# Mutating a minibinder against 8-oxo-dGTP diphosphatase

The target is 8-oxo-dGTP diphosphatase from Candidatus Terrybacteria.

Target sequence: MLEIVPVIVAAIENREGKLLLMKRAPHKKWAPNVWNIVSGHIEENEEPHTAALREIEEETGLDVTLTQEYPIYDVDYEGKTWRTWAYRFQTAQDAPRLNDEHVAYQWVYADEIYSYEILPIVFEDLKQMGYIS

Starting binder sequence: GEEELARAIEARIEELLRLYREAVGEAGLSEEEARQAMAEFRAGAERLRRAIREHGAGSKVSRSNLSHLEFTLSLMRSKARKYREAQ

Predicted complex (target, then binder):
Amino acid sequence: MLEIVPVIVAAIENREGKLLLMKRAPHKKWAPNVWNIVSGHIEENEEPHTAALREIEEETGLDVTLTQEYPIYDVDYEGKTWRTWAYRFQTAQDAPRLNDEHVAYQWVYADEIYSYEILPIVFEDLKQMGYIS
Amino acid sequence: GEEELARAIEARIEELLRLYREAVGEAGLSEEEARQAMAEFRAGAERLRRAIREHGAGSKVSRSNLSHLEFTLSLMRSKARKYREAQ
């Protein structure tokens, strides 16, 4: 049995319906220099929704409104089982305020994601949330 | 060079298609689910081929699309293994 790691992922859409992608900084131990969506570990005794809002604030500083929650799913990747709570949010803001964990951002339509260097697990997250098949 | 790498990736795509069909056949899917899974994997293979034509076989876009296919195969193999173990 693989170690179970509880995480959130948050898809943030702007008013045009574009998804926020962010490029991970080169100093990140896990998966440097690739594009992802907001994600992070759920802390001990933390509710998943609270973790999602915390990560959004920390990584983007965006004001968001929750628009959808998805069924919990598990993904086996790199020797762990990532137990994932996935959320979709909207923002009226034009630009995130990135912290030092990311070096760039782009607002993209879902059909554009295949033109970015994205971690394989993020493709599964986007599939689970209905952005891609 | 570019031609050599493109040929190697094309050979890998053909092998991935074969391996994925095998995993799908072992995963306990309905006929409709299996057809859909194969159609989606074939569409992914075509996206990789397009990425190679448009950006080059060594490009970041091509590598990302190849990694996506590899990962998708690994997930289907995991599903097939779990189905076998449940029998």

All structures and binding outcomes here come from computation, and none has been measured.

## Helix 2 and the face of helix 3

The first step, Glu40Leu in the binder's helix 2, ranks about level with the starting design. Glu40 forms a salt bridge with target Lys127 and rests against Ser133. Leucine keeps only the Ser133 contact, while a salt bridge appears between binder Arg63 and target Glu117. Either the original charge pair matters little or the new one makes up for it. The starting design remains the reference, the best design so far and the one each step builds on.

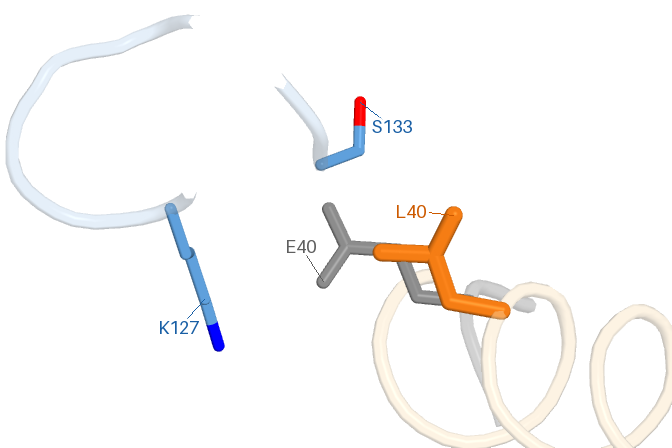
Glu40Leu beside target Lys127 and Ser133, with the old side chain in gray, the new one in orange and target residues in blue. The close-ups each come from a single predicted structure, whose polar contacts are dashed; the discussion ignores those that don't recur across predictions.

Ser64Glu/Leu75Phe, both in helix 3, ranks far lower. In the reference, binder Ser64 hydrogen-bonds to the target backbone at Tyr116 and Ile118, and binder Leu75 leans on target Glu124. The variant cannot be placed reliably on the target, so its contacts are unknown. Both replacements are larger and might crowd the interface, but their effects cannot be separated. Neither is kept.

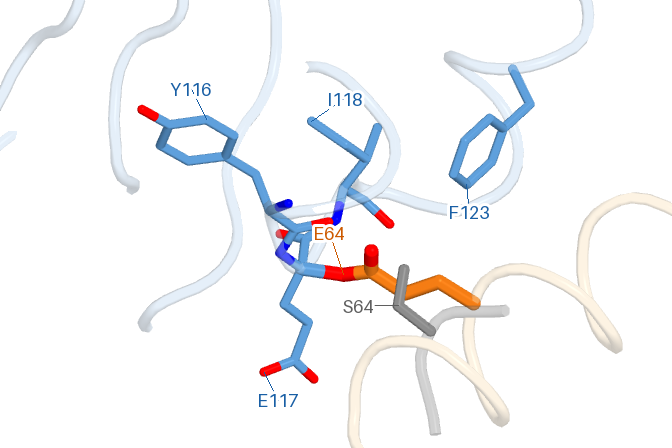
Ser64Glu with target Tyr116, Glu117, Ile118 and Phe123.

On the same helix, His68Glu/Arg77Gln is far superior by the score. Binder His68 lies against target Tyr114 and Phe123; glutamate keeps both neighbors and adds a hydrogen bond to Tyr114. Binder Ser64 and Asn65 also settle against that tyrosine, while Glu40, Arg47 and Lys60 lose some packing. Binder position 77 has no lasting contact with the target as either arginine or glutamine. It is tempting to credit the new hydrogen bond, but this step alone cannot say which mutation helps. The double mutant becomes the reference.

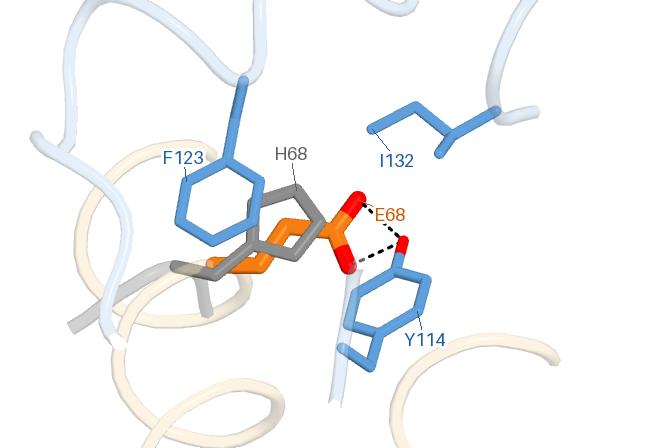
His68Glu among target Tyr114, Phe123 and Ile132.

Next, Glu68His restores the histidine, and the design ranks higher. Like the glutamate, binder His68 now hydrogen-bonds to target Tyr114 and contacts Phe123, and it also reaches Ile132. Its flat, polar ring plausibly suits these aromatic and aliphatic neighbors better than a carboxylate does.

This new reference differs from the start only by Arg77Gln, so that mutation accounts for the large net gain. Direct contacts do not explain it; an indirect effect on the binder's helix or charge is possible.

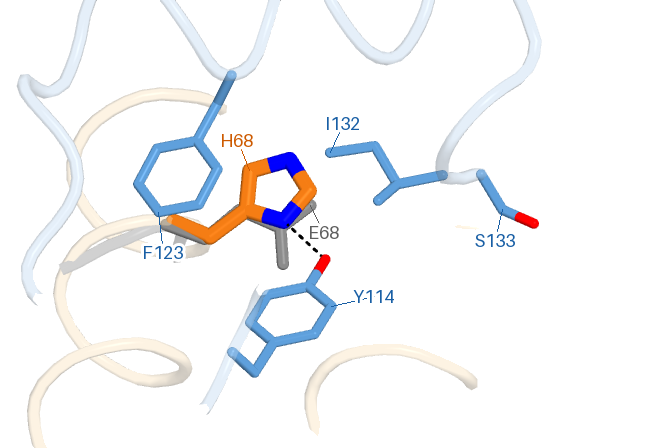
Glu68His with target Tyr114, Phe123, Ile132 and Ser133.

His68Val/Leu75Tyr is predicted to weaken binding greatly, and it yields no trustworthy model of the complex. Valine's side chain cannot supply the histidine's hydrogen bond to target Tyr114. Farther along helix 3, tyrosine puts a large ring where binder Leu75 fits against the target's Val75 and Glu124. Either mutation could be responsible, and both are dropped.

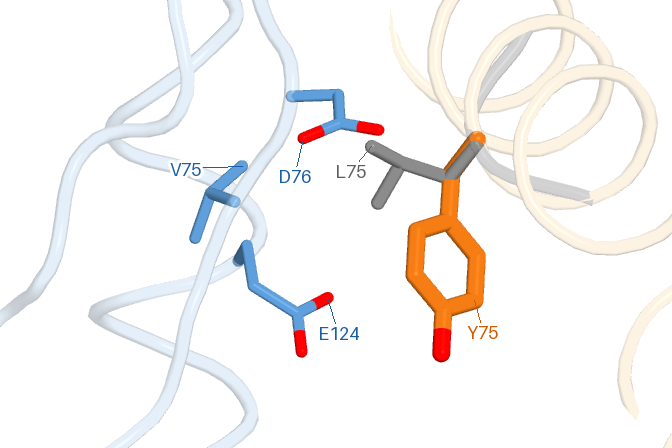
Leu75Tyr, laid onto the earlier design's pose, near target Val75, Asp76 and Glu124.

## Around the target's Tyr114 and the adjoining loop

With Lys60Val, near the beginning of helix 3, the design ranks far higher. Binder Lys60 only grazes target Tyr114 and Ser115, whereas valine sits against Tyr116. Neighboring binder Val61 loses its contact with Ser115. A compact, nonpolar side chain probably suits the tyrosine surface better than a long, charged one. In the starting model Lys60 also lies near target Lys23, so positive charge may be unwelcome here. Val60 joins Gln77 in the reference.

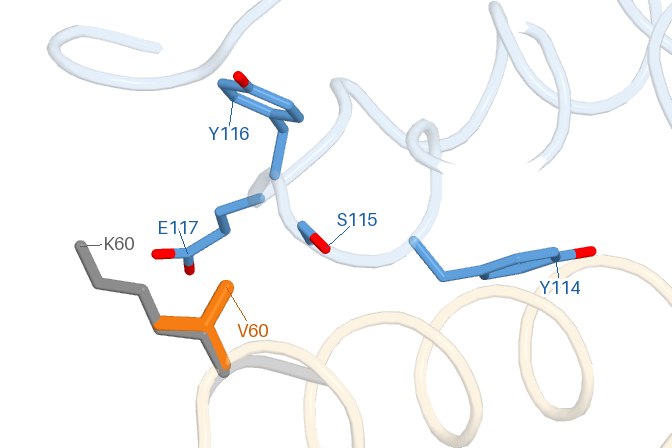
Lys60Val alongside target Tyr114, Ser115, Tyr116 and Glu117.

Asn65Met/His68Ile, again in helix 3, is far inferior by the score. Methionine touches target Tyr114, as the asparagine does. Isoleucine stays against Tyr114 and Phe123 but lacks the histidine's hydrogen bond and its reach to Ile132, and binder Phe71 loses contact with target Glu124. These losses cast suspicion on position 68, though a paired change cannot settle the matter. The reference stands.

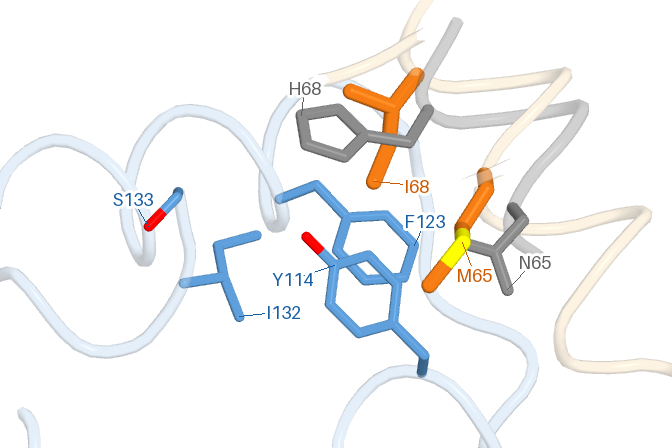
Asn65Met/His68Ile with target Tyr114, Phe123, Ile132 and Ser133.

The single mutation Ser67Phe ranks far lower and is discarded. Binder Ser67, on helix 3, just brushes target Ile118, Pro120 and Phe123. Such nonpolar neighbors might seem to invite a phenylalanine, but the variant has no dependable bound arrangement. The likely reading is that the gap has room for serine and too little for an aromatic ring.

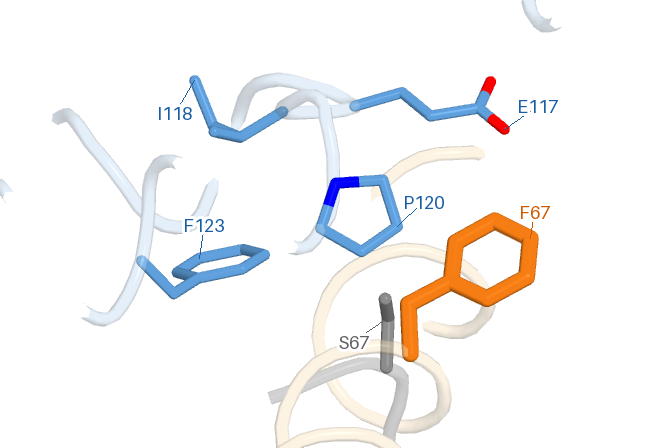
Ser67Phe near target Glu117, Ile118, Pro120 and Phe123.

Asn65Met on its own leaves the ranking essentially unchanged. Both side chains lie against target Tyr114, and the contacts that binder Val61 picks up with Tyr114 and Ser115 bring no evident benefit. Asn65 stays. Since methionine is tolerated alone, His68Ile is the probable cause of the earlier pair's fall.

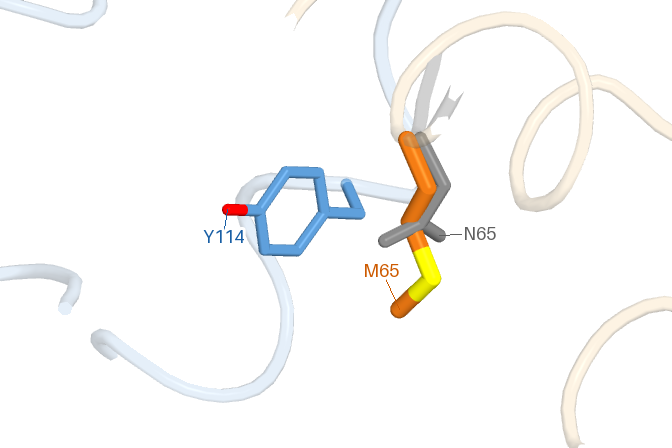
Asn65Met next to target Tyr114.

## Charged contacts and the aromatic patch

Back on helix 2, Glu40Lys ranks about the same as the reference. Reversing the charge removes the salt bridge to target Lys127, and the lysine finds no stable partner on the target. As with leucine at this position, the result suggests that the bridge contributes little. The mutation is not carried forward.

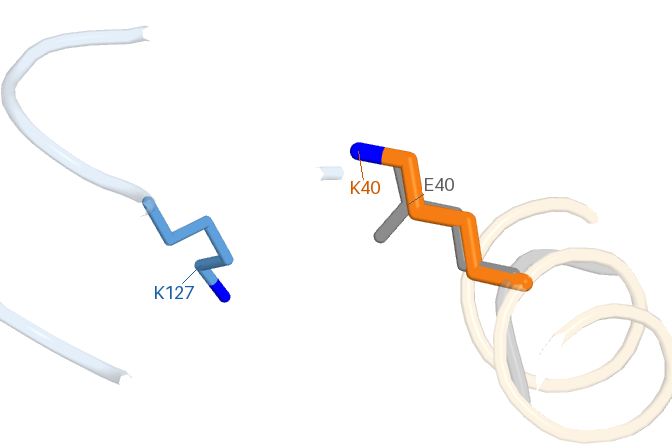
Glu40Lys and target Lys127.

Val60Arg is predicted to weaken binding sharply. Arginine still meets target Tyr116 and adds Ser115, but the reference's salt bridge between binder Arg63 and target Glu117 disappears. Another positive charge, about a helical turn from Arg63, may disturb that pairing. Both lysine and arginine fare much worse than valine here, which fits a preference for something compact and uncharged. Val60 is retained.

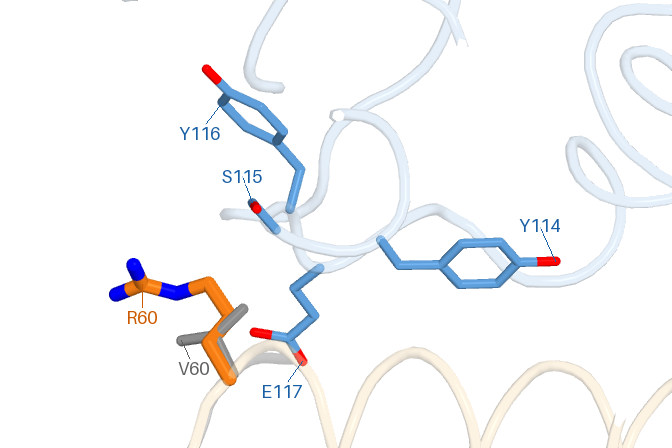
Val60Arg with target Tyr114, Ser115, Tyr116 and Glu117.

The step combining Asn65Met/His68Ser ranks far lower and is set aside. Methionine again keeps the contact with target Tyr114. Serine touches Tyr114 and Phe123 but, like isoleucine, gives up the hydrogen bond and the Ile132 contact. Elsewhere on the binder, Val61 and Phe71 gain packing and Glu40 loses its salt bridge. Because Asn65Met alone is neutral, replacing the histidine is the likely cost. Serine is polar, but seems too short to do the same job.

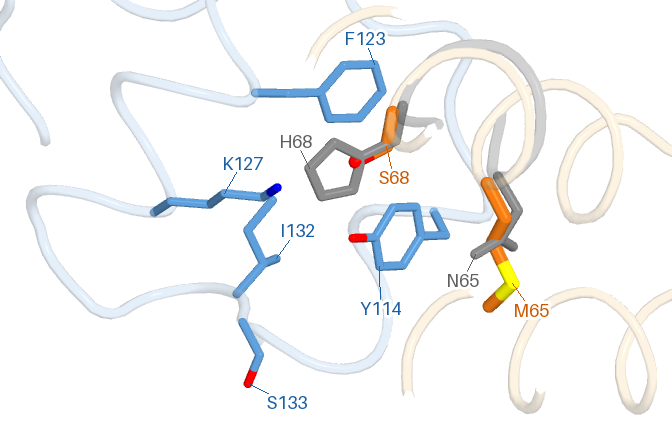
Asn65Met/His68Ser among target Tyr114, Phe123, Lys127, Ile132 and Ser133.

By the score, Glu40Trp is far inferior to the reference. Tryptophan loses the salt bridge to target Lys127 and makes no persistent contact in its place. Leucine and lysine lose that bridge without penalty, so the contacts do not explain this drop. The bulky ring may instead disturb the binder's own structure or its approach to the target. Glu40 stays.

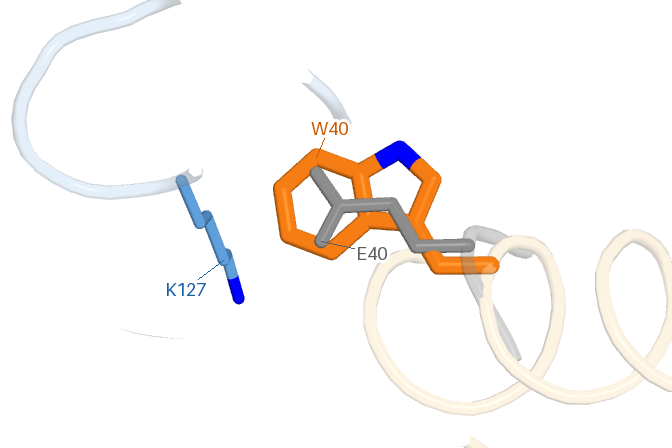
Glu40Trp shown with target Lys127.

Glu40Gln/Phe71Met makes no appreciable difference to predicted binding. Glutamine keeps only a faint contact with target Lys127. On helix 3, binder Phe71 nestles among target Tyr77, Pro120, Ile121, Phe123 and Glu124. Methionine holds on to Tyr77, Pro120 and Ile121, while binder Leu75 gains contact with target Val75. A flexible hydrophobic side chain can apparently stand in for the ring on this largely nonpolar patch, at least in this pairing. The reference is unchanged.

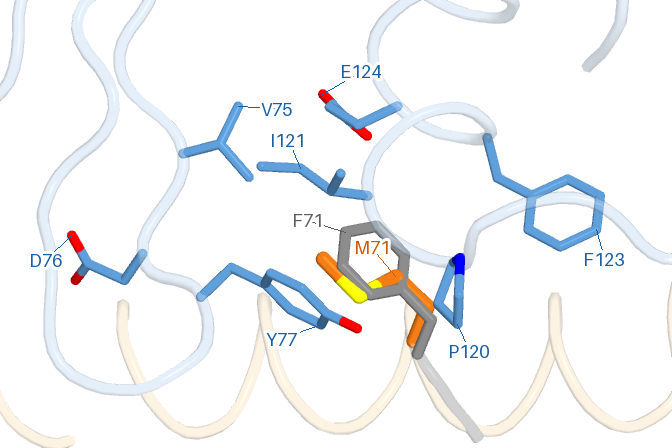
Phe71Met with target residues including Tyr77, Pro120, Ile121, Phe123 and Glu124.

## Arginines on the flanking helices

Arg47Val, in helix 2, ranks lower. Binder Arg47 hydrogen-bonds to target Tyr114, whereas valine has no sustained contact with the target. Arginine's length and polar tip probably let it reach a partner that a short hydrocarbon cannot, and the reference keeps it.

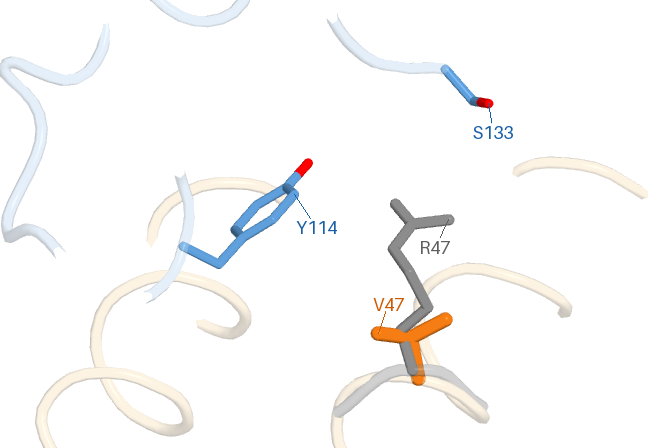
Arg47Val near target Tyr114 and Ser133.

In helix 1, Arg18Gly ranks on a par with the reference. Neither residue engages the target in a lasting way, which fits the lack of effect. Glycine often destabilizes helices, but no penalty shows in this prediction. The mutation is not adopted.

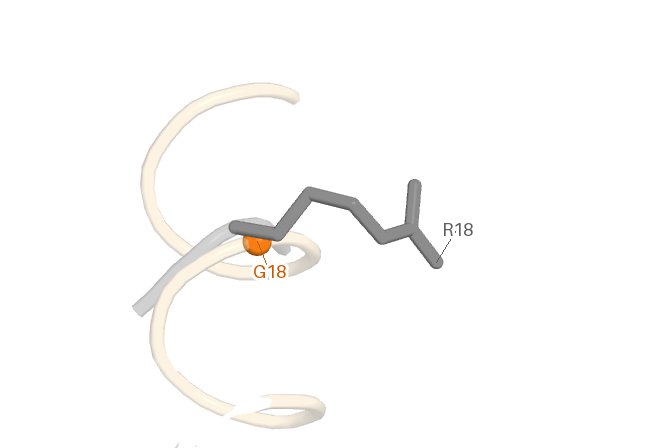
Arg18Gly, with no target residue close enough to be drawn.

## The interface as a whole

The best design overall is Lys60Val/Arg77Gln, which ranks far higher than the start and has a confidently predicted interface.

Final binder sequence: GEEELARAIEARIEELLRLYREAVGEAGLSEEEARQAMAEFRAGAERLRRAIREHGAGSVVSRSNLSHLEFTLSLMQSKARKYREAQ

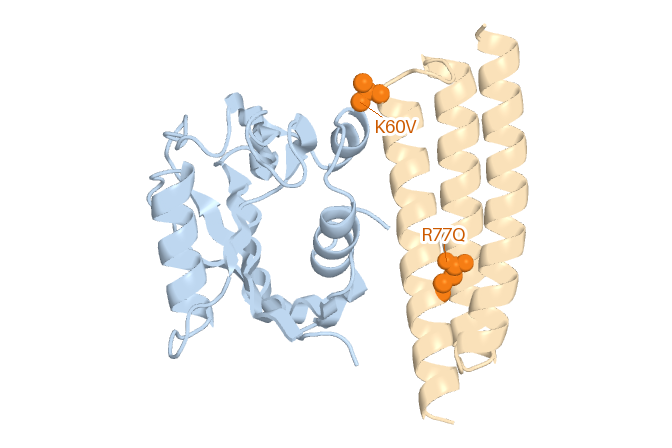
The whole final complex, with the target in pale blue, the binder in pale orange and the side chains of binder Val60 and Gln77 as orange spheres.

The predictions favor a binder that lays helix 3 across target Tyr114, the loop after it and the nonpolar patch around Pro120 and Phe123. At binder position 68, histidine does best of the residues tried, combining a hydrogen bond to Tyr114 with packing against Phe123 and Ile132. Position 60 favors a compact, nonpolar residue against target Tyr116, and position 47 a long hydrogen-bond donor that reaches Tyr114. Position 71 appears to suit a sizable hydrophobic side chain, either phenylalanine or methionine. Glutamine is favored over arginine at binder position 77, despite having no steady partner on the target.

Polar contacts complete the modelled interface: binder Arg63 with target Glu117, binder Ser64 with the backbone of target Tyr116, and binder Ser78 and Lys82 with target Asp76. None of these binder residues is mutated alone, so their individual worth is uncertain. The Glu40 salt bridge looks dispensable, and position 65 accepts asparagine or methionine.

On the binder, the predictions argue against long, positive side chains at 60, an aromatic ring at 67, tryptophan at 40, valine at 47 and replacements at 68 that give up the hydrogen bond to target Tyr114. Glutamate at 64 and aromatic rings at 75 also call for caution, although the evidence against them comes only from paired mutations.